# Editing a minibinder against a DUF177 domain-containing protein

The target is a DUF177 domain-containing protein from unclassified Candidatus Omnitrophota.

Target sequence: MKIYVDKIPEGGLELSEKIQPEAFLINMEGISFIKPINVKADVSKIGAEIFVDVVLETHVEYTCGRCLSKFEDIFRKKFNMAQEVRPAEVVELDDEIRQEIILDCPVKIICKAECKGLCPNCGQNLNTGECGCEHNGPIENRPLH

Starting binder sequence: SDRENREALEAFKRLHQELLAAIAAGESRTELFLRFIEFNKPFRKVEKDSRYFPAAQAMSRELSRLLQ

The two are predicted to dock like this:
Amino acid sequence: MKIYVDKIPEGGLELSEKIQPEAFLINMEGISFIKPINVKADVSKIGAEIFVDVVLETHVEYTCGRCLSKFEDIFRKKFNMAQEVRPAEVVELDDEIRQEIILDCPVKIICKAECKGLCPNCGQNLNTGECGCEHNGPIENRPLH
Amino acid sequence: SDRENREALEAFKRLHQELLAAIAAGESRTELFLRFIEFNKPFRKVEKDSRYFPAAQAMSRELSRLLQ
Repeated sequence: MKIYVDKIPEGGLELSEKIQPEAFLINMEGISFIKPINVKADVSKIGAEIFVDVVLETHVEYTCGRCLSKFEDIFRKKFNMAQEVRPAEVVELDDEIRQEIILDCPVKIICKAECKGLCPNCGQNLNTGECGCEHNGPIENRPLH
Repeated sequence: SDRENREALEAFKRLHQELLAAIAAGESRTELFLRFIEFNKPFRKVEKDSRYFPAAQAMSRELSRLLQ
């Protein structure tokens, strides 16, 4: 998304764009962007400085790190920036948008706090069913020592 | 219409007073700019050929000077 400083009118400028996630080269484990990223920017200029208020919105498919179930959510991020500019400067937001998306992505993805995960023996999702596997518990299941 | 333009100007007056109060309260430059962005939304609704536009423009220019 480009801001042409010489095109910013008195009263500011509103920009809107749908950007394909592939354009940002975002590659994060357990996170898939399943719809275009909606970018809305409100731009104001005061003196030689611009201020940009950005709203990002898209749909993301997450993969739980414990049970590997997939779930969808709305990714929504607001951020702002200020930059000193020259009269005919073109300001490109793509790098800032990419950085803000990466910064807000969760490091650990768990579908719910009570997620039981997978059976270590057969891989059954323990949140949706049970398996016939024996689960090694604490000491009571071990031979005496 | 004159009524819609006048209503937008009254929204400006309120947002203008709120921004002046925010300056006096020592809000950050980021917070002040976010308020200025919200002020600009009703400003864009005032028709340029409206008799209310010179007052709206004067208020916008005053706020711009204060934030500079």

Every structure and binding outcome here comes from computational prediction, and none has been measured.

## The binder's second and third helices and its tail

Round 1. How would p.Phe43Asp, in the binder's second helix, change engagement with the target, taking the starting design as the reference?

Prediction: It weakens engagement greatly. Binder Phe43 rests against Glu10 and Gly11 in a target loop, and with aspartate there the binder cannot be placed on the target with confidence. Losing the broad ring probably removes useful packing, and a negative charge beside target Glu10 may add repulsion. The edit is dropped.

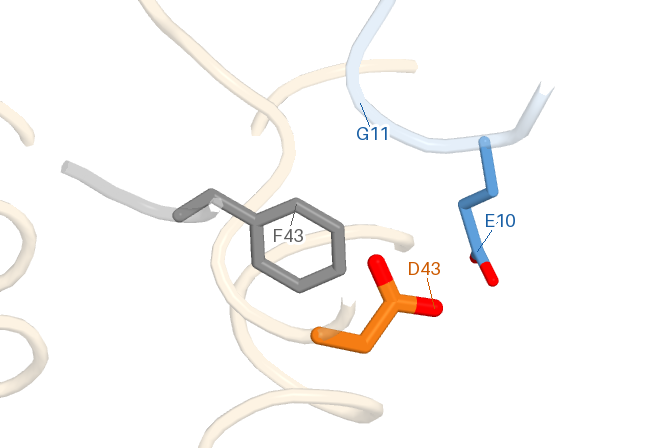
The p.Phe43Asp variant laid onto the reference pose, with the old side chain in gray, the new one in orange, and target Glu10 and Gly11 in blue. In every panel, a dashed line is a polar contact in that particular model; the text counts only contacts that most of the models share.

Round 2. Which tag fits p.Phe33Leu, also in the second helix: better, worse or tie?

Prediction: Better. Binder Phe33 touches target Ile46, Glu49 and Phe51, whereas leucine touches only Phe51. Nearby, binder Ile37 gains contact with target Val43, and binder Asn40 loses its hydrogen bond to target Ser44. The smaller hydrophobic side chain may let the helix settle more comfortably against the target's strands. This variant becomes the reference.

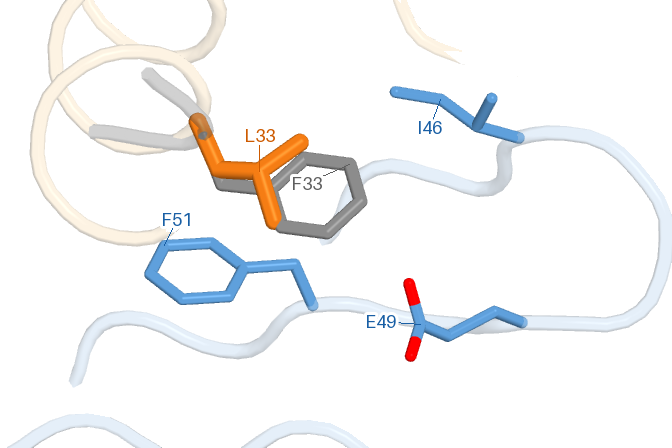
The p.Phe33Leu edit beside target Ile46, Glu49 and Phe51.

Round 3. Where does p.Met59Arg, in the third helix, belong: stronger binder, weaker binder or no change?

Prediction: No appreciable change. Neither methionine nor arginine keeps up a contact with the target, which may explain why adding a charge here matters so little. The reference keeps Met59.

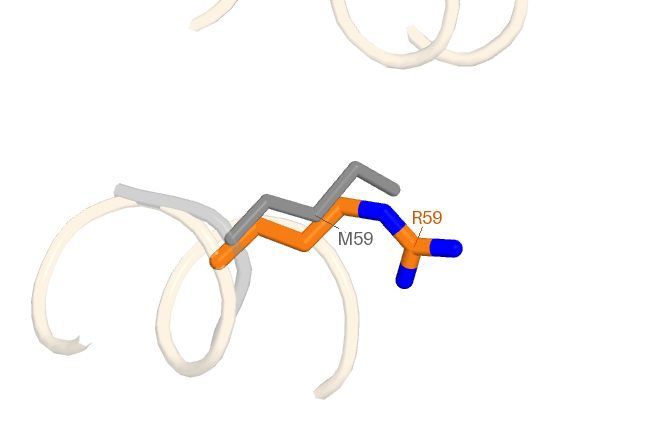
The p.Met59Arg edit, with no target residue near enough to draw.

Round 4. Could you say whether p.Leu34Tyr, in the second helix, is favorable for binding?

Prediction: No, unfavorable. Binder Leu34 lies against target Phe51 and Asp53. Tyrosine keeps both and reaches target Asn80, forming a hydrogen bond, while the bond from binder Asn40 to target Ser44 returns. However, binder Thr30 loses target Phe51 and binder Ile37 loses target Val43. The larger ring seems to gain its reach at the expense of neighboring packing. Leu34 stays.

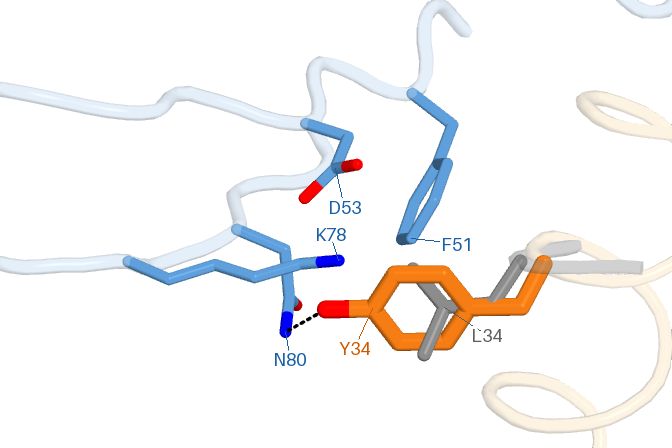
The p.Leu34Tyr edit with target Phe51, Asp53, Lys78 and Asn80.

Round 5. Would p.Gln68Asn, at the binder's C-terminus, make it bind less or more avidly than the reference?

Prediction: About equally avidly. Both residues lean on target Ile46. Asparagine offers the same amide on a shorter side chain, and this contact apparently tolerates the difference. The reference keeps Gln68.

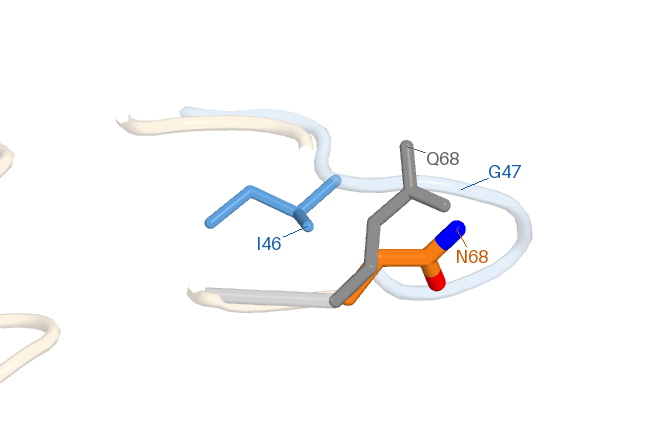
The p.Gln68Asn edit near target Ile46 and Gly47.

Round 6. What would p.Arg29Asp, in the second helix, do to engagement with the target?

Prediction: It weakens engagement sharply. Binder Arg29 forms a salt bridge with target Glu49, and the aspartate variant has no reliable modelled position on the target. Reversing the charge presumably removes an attraction and may replace it with repulsion. Arg29 stays.

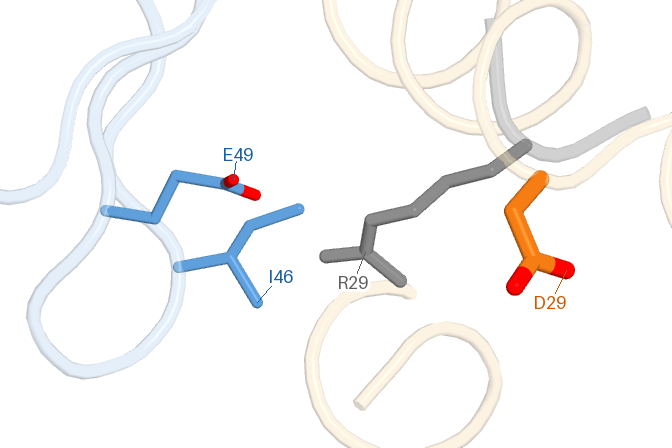
The p.Arg29Asp variant laid onto the reference pose, with target Ile46 and Glu49.

## The binder's flanking helices and connecting loop

Round 7. Is p.Lys13Glu, in the first helix, better, worse or a tie?

Prediction: Better. Neither lysine nor glutamate makes a lasting contact with the target, so the contacts do not explain the gain. The charge reversal might affect the binder's own helices, but that is conjecture. Glu13 joins Leu33 in the new reference.

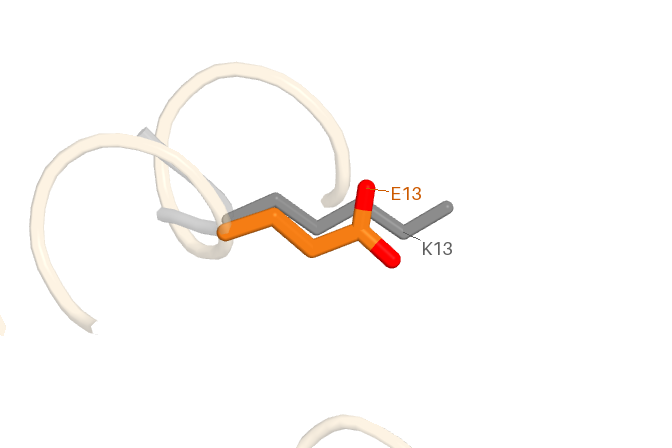
The p.Lys13Glu edit, with no target residue within drawing range.

Round 8. Does p.Ala55Glu, in the third helix, give a stronger binder, a weaker binder or no change?

Prediction: Essentially no change. Binder position 55 has no consistent target partner with either side chain. Binder Gln57 adds packing against target Glu10, but that brings no clear benefit in this variant. The edit is not carried forward.

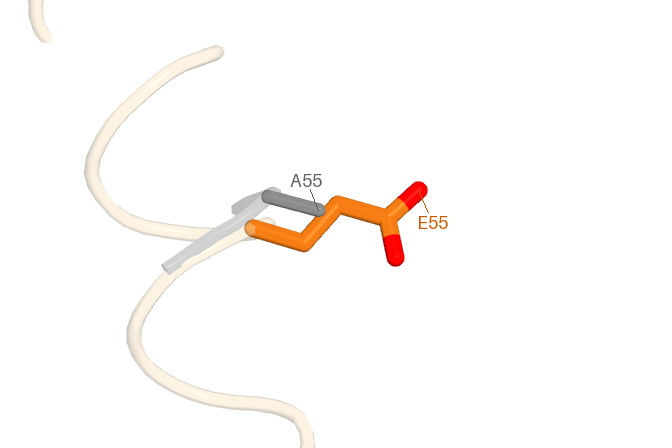
The p.Ala55Glu edit, with no target residue close enough to show.

Round 9. Could you tell me whether p.Lys48Glu, in the loop after the second helix, is a favorable change?

Prediction: Neutral, neither clearly favorable nor harmful. Neither residue engages the target steadily. The same substitution helps at binder position 13, so simply making the binder more negative does not appear to be enough. Lys48 stays.

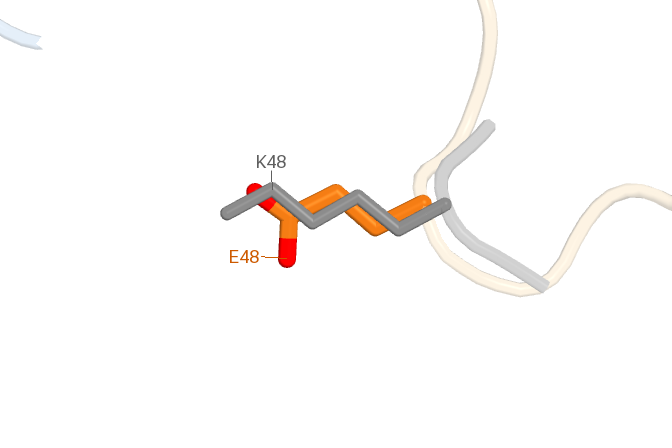
The p.Lys48Glu edit, with no target residue near enough to appear.

## The face toward the target's strands and Glu10–Gly11 loop

Round 10. With p.Leu33Phe restoring the starting residue, would the binder hold the target less or more avidly than the reference?

Prediction: Less avidly. Phenylalanine keeps leucine's contact with target Phe51 and adds target Ile46. Binder Asn40 regains its hydrogen bond to target Ser44, while binder Ile37 parts from target Val43. This largely mirrors round 2 and suggests that the fit of the whole helix matters more than the reach of one side chain. Leu33 stays.

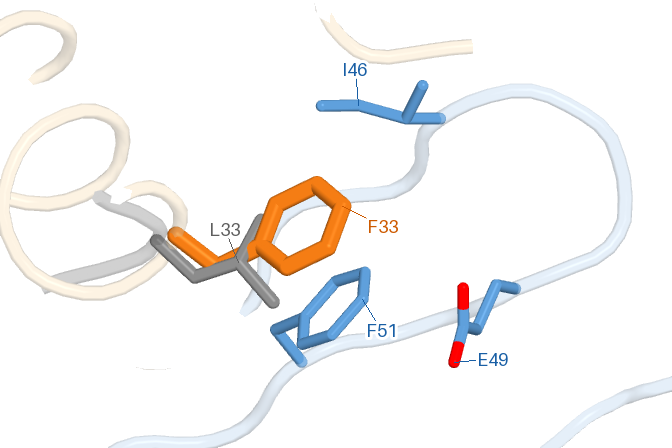
The p.Leu33Phe edit beside target Ile46, Glu49 and Phe51.

Round 11. How would p.Asn40Met, in the second helix, alter engagement?

Prediction: It weakens engagement greatly. Both side chains sit against target Gly11, but with methionine, binder Ile37 no longer meets target Val43. Glycine leaves the target's backbone exposed, and a short polar amide may suit that close approach better than a longer hydrophobic chain. The modest contact change does not fully explain so large a loss. The edit is dropped.

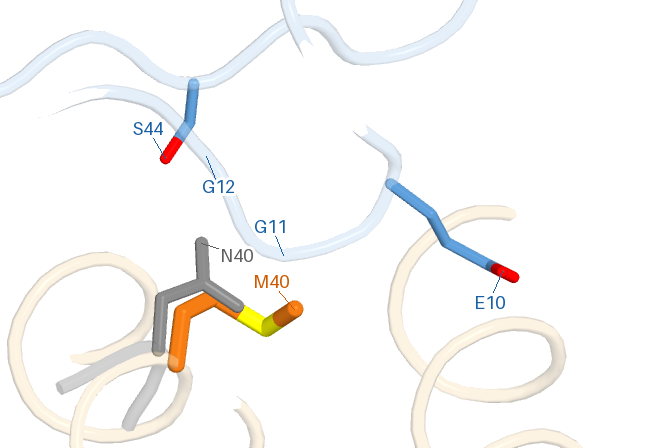
The p.Asn40Met edit with target Glu10, Gly11, Gly12 and Ser44.

Round 12. How should p.Gln57Ile, in the third helix, be tagged: better, worse or tie?

Prediction: Worse. Binder Gln57 donates a hydrogen bond to target Glu10, whereas isoleucine can only rest against it. Binder Thr30 also loses target Phe51, although binder Asn40 bonds to target Ser44 again. A nonpolar side chain is probably a poor substitute for a hydrogen-bond donor next to a carboxylate. Gln57 stays.

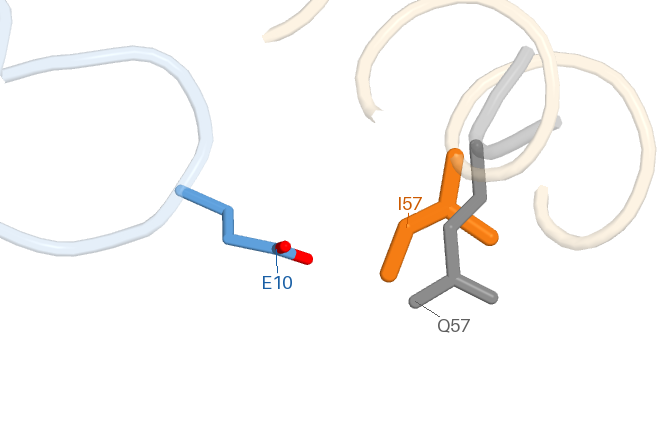
The p.Gln57Ile edit next to target Glu10.

Round 13. Which bin suits p.Arg61Asn, a turn further along the third helix: stronger binder, weaker binder or no change?

Prediction: A much weaker binder. Binder Arg61 lies along target Glu10 and forms a salt bridge with it, while asparagine only grazes that residue. Being short and neutral, asparagine likely lacks both the reach and the charge that this site calls for. The reference keeps Arg61.

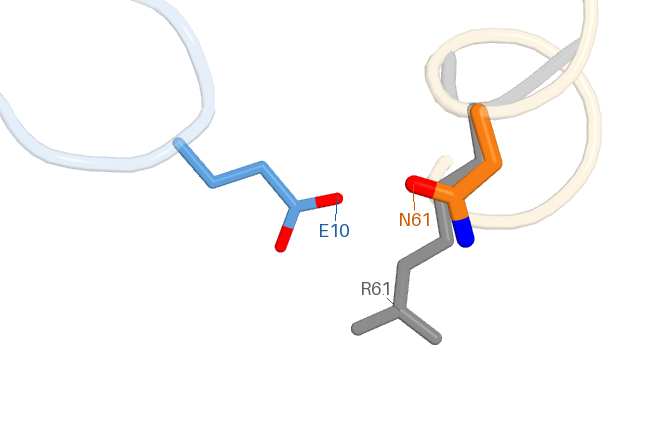
The p.Arg61Asn edit with target Glu10.

Round 14. Would you call p.Phe43Arg, in the second helix, favorable for binding?

Prediction: No, strongly unfavorable. Binder Phe43 covers target Glu10 and Gly11, but arginine keeps only Gly11 and forms no salt bridge with Glu10 despite its opposite charge. Binder Ile37 also loses target Val43. Since aspartate fares badly here too, the position seems to need the ring's flat, nonpolar surface more than either charge. Phe43 stays.

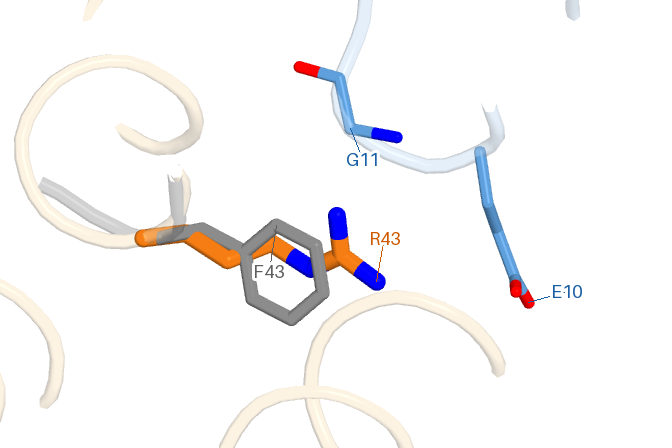
The p.Phe43Arg edit beside target Glu10 and Gly11.

Round 15. May I ask whether p.Arg44Met, at the next position, makes the design bind less or more avidly than the reference?

Prediction: Far less avidly. Binder Arg44 presses against target Gly11, donates a hydrogen bond to its backbone and forms a salt bridge with target Asp42. With methionine, no trustworthy arrangement of the complex emerges. Arginine's charged tip probably anchors the binder to the loop and the strand at once, which methionine cannot do. The edit is dropped.

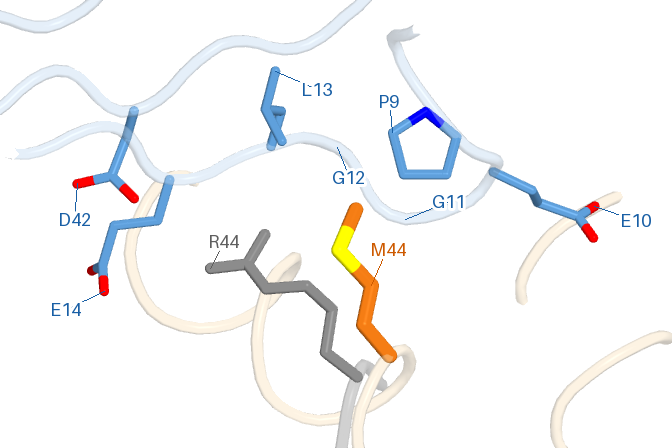
The p.Arg44Met variant laid onto the reference pose, with target residues Pro9 through Glu14 and Asp42.

## The binder's first helix and the start of its second

Round 16. How would p.Arg29Gly change the binder's engagement with the target?

Prediction: It weakens engagement by a wide margin. The salt bridge from binder Arg29 to target Glu49 disappears, and glycine makes no stable contact in its place. Binder Ile37 loses target Val43, while binder Asn40 recovers its hydrogen bond to target Ser44. Together with round 6, this suggests that losing the bridge is costly even without an added negative charge, though glycine may also loosen the helix. Arg29 stays.

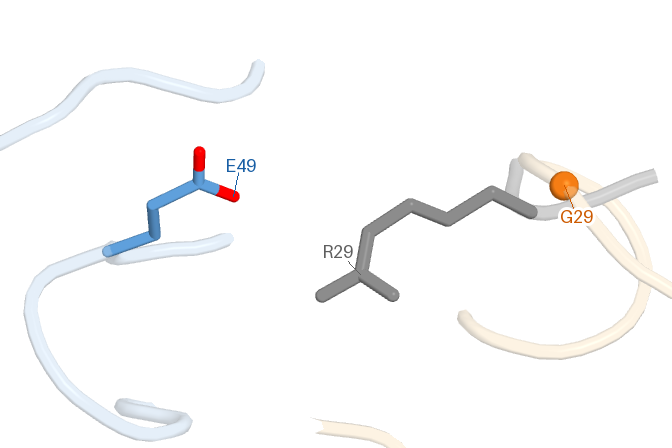
The p.Arg29Gly edit with target Glu49.

Round 17. Does p.Leu34Phe rate as better, worse or a tie?

Prediction: Worse. Phenylalanine keeps leucine's contacts with target Phe51 and Asp53 and extends to target Asn80. Binder Asn40 bonds to target Ser44 and binder Gln57 adds packing against target Glu10, but binder Thr30 loses target Phe51. Tyrosine costs that same contact, so aromatic bulk is a likelier problem here than tyrosine's hydroxyl. The reference keeps Leu34.

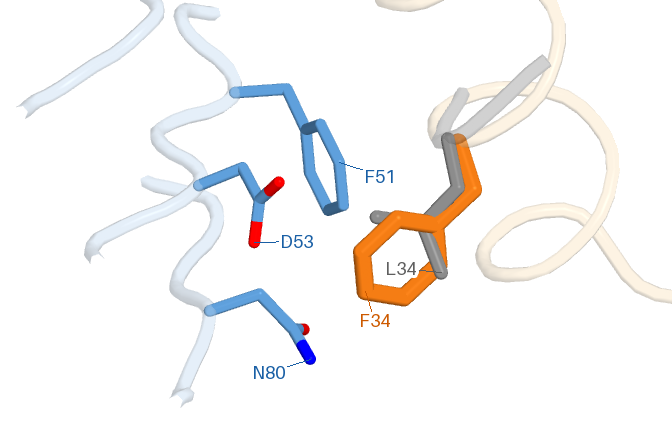
The p.Leu34Phe edit with target Phe51, Asp53 and Asn80.

Round 18. How does p.Phe12Val, in the first helix, sort: stronger binder, weaker binder or no change?

Prediction: Stronger binder. Neither residue is in steady touch with the target. Binder Gln57 gains packing against target Glu10, but it does so in rounds 8 and 17 without an overall improvement, so the contacts leave this result unexplained. A smaller side chain might adjust how the binder's helices fit together. This variant becomes the reference.

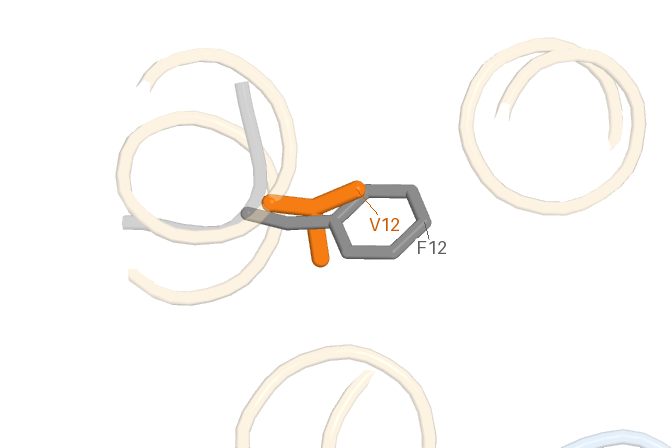
The p.Phe12Val edit, with no target residue close enough to draw.

## The whole interface

The best design overall carries p.Phe12Val, p.Lys13Glu and p.Phe33Leu. It is predicted to be a far better binder than the starting design, and its interface is modelled with confidence.

Final binder sequence: SDRENREALEAVERLHQELLAAIAAGESRTELLLRFIEFNKPFRKVEKDSRYFPAAQAMSRELSRLLQ

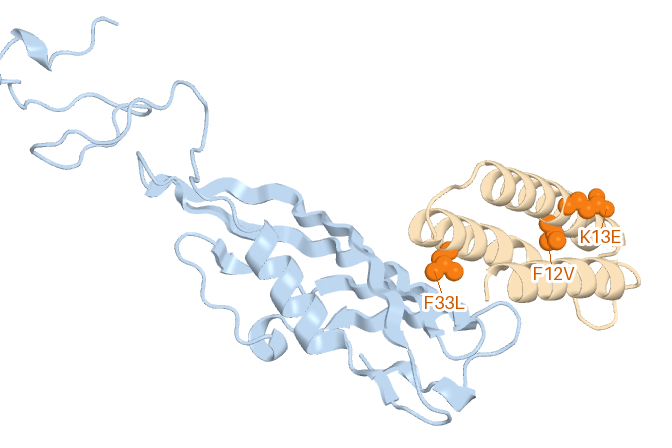
The whole final complex, with the target in pale blue, the binder in pale orange, and the changed binder side chains Val12, Glu13 and Leu33 as orange spheres.

What does this target want from a binder?

The predictions favor arginines that meet the target's acidic residues: binder Arg29 with target Glu49, binder Arg44 with target Asp42 and the Gly11 backbone, and binder Arg61 with target Glu10. Every replacement tried at these positions brings a large predicted loss. Around the target's Glu10–Gly11 loop, the predictions also favor an aromatic ring at binder position 43, a compact amide at 40 and a hydrogen-bond donor at 57.

Against target Phe51, they favor leucine over the aromatic residues tried at binder positions 33 and 34. Binder Thr30, Phe36, Ile37 and Leu67 complete the modelled packing on the target's strands, though no edit tests them directly. Away from the interface, binder Val12 and Glu13 are preferred for reasons the contacts do not reveal.

The predictions argue against removing the interface arginines, putting a charge at binder position 43, swapping the amides at 40 and 57 for hydrophobic side chains, or crowding positions 33 and 34 with rings. An added contact is not enough to recommend an edit: every variant that restores the hydrogen bond from binder Asn40 to target Ser44 is predicted to fare worse than its reference.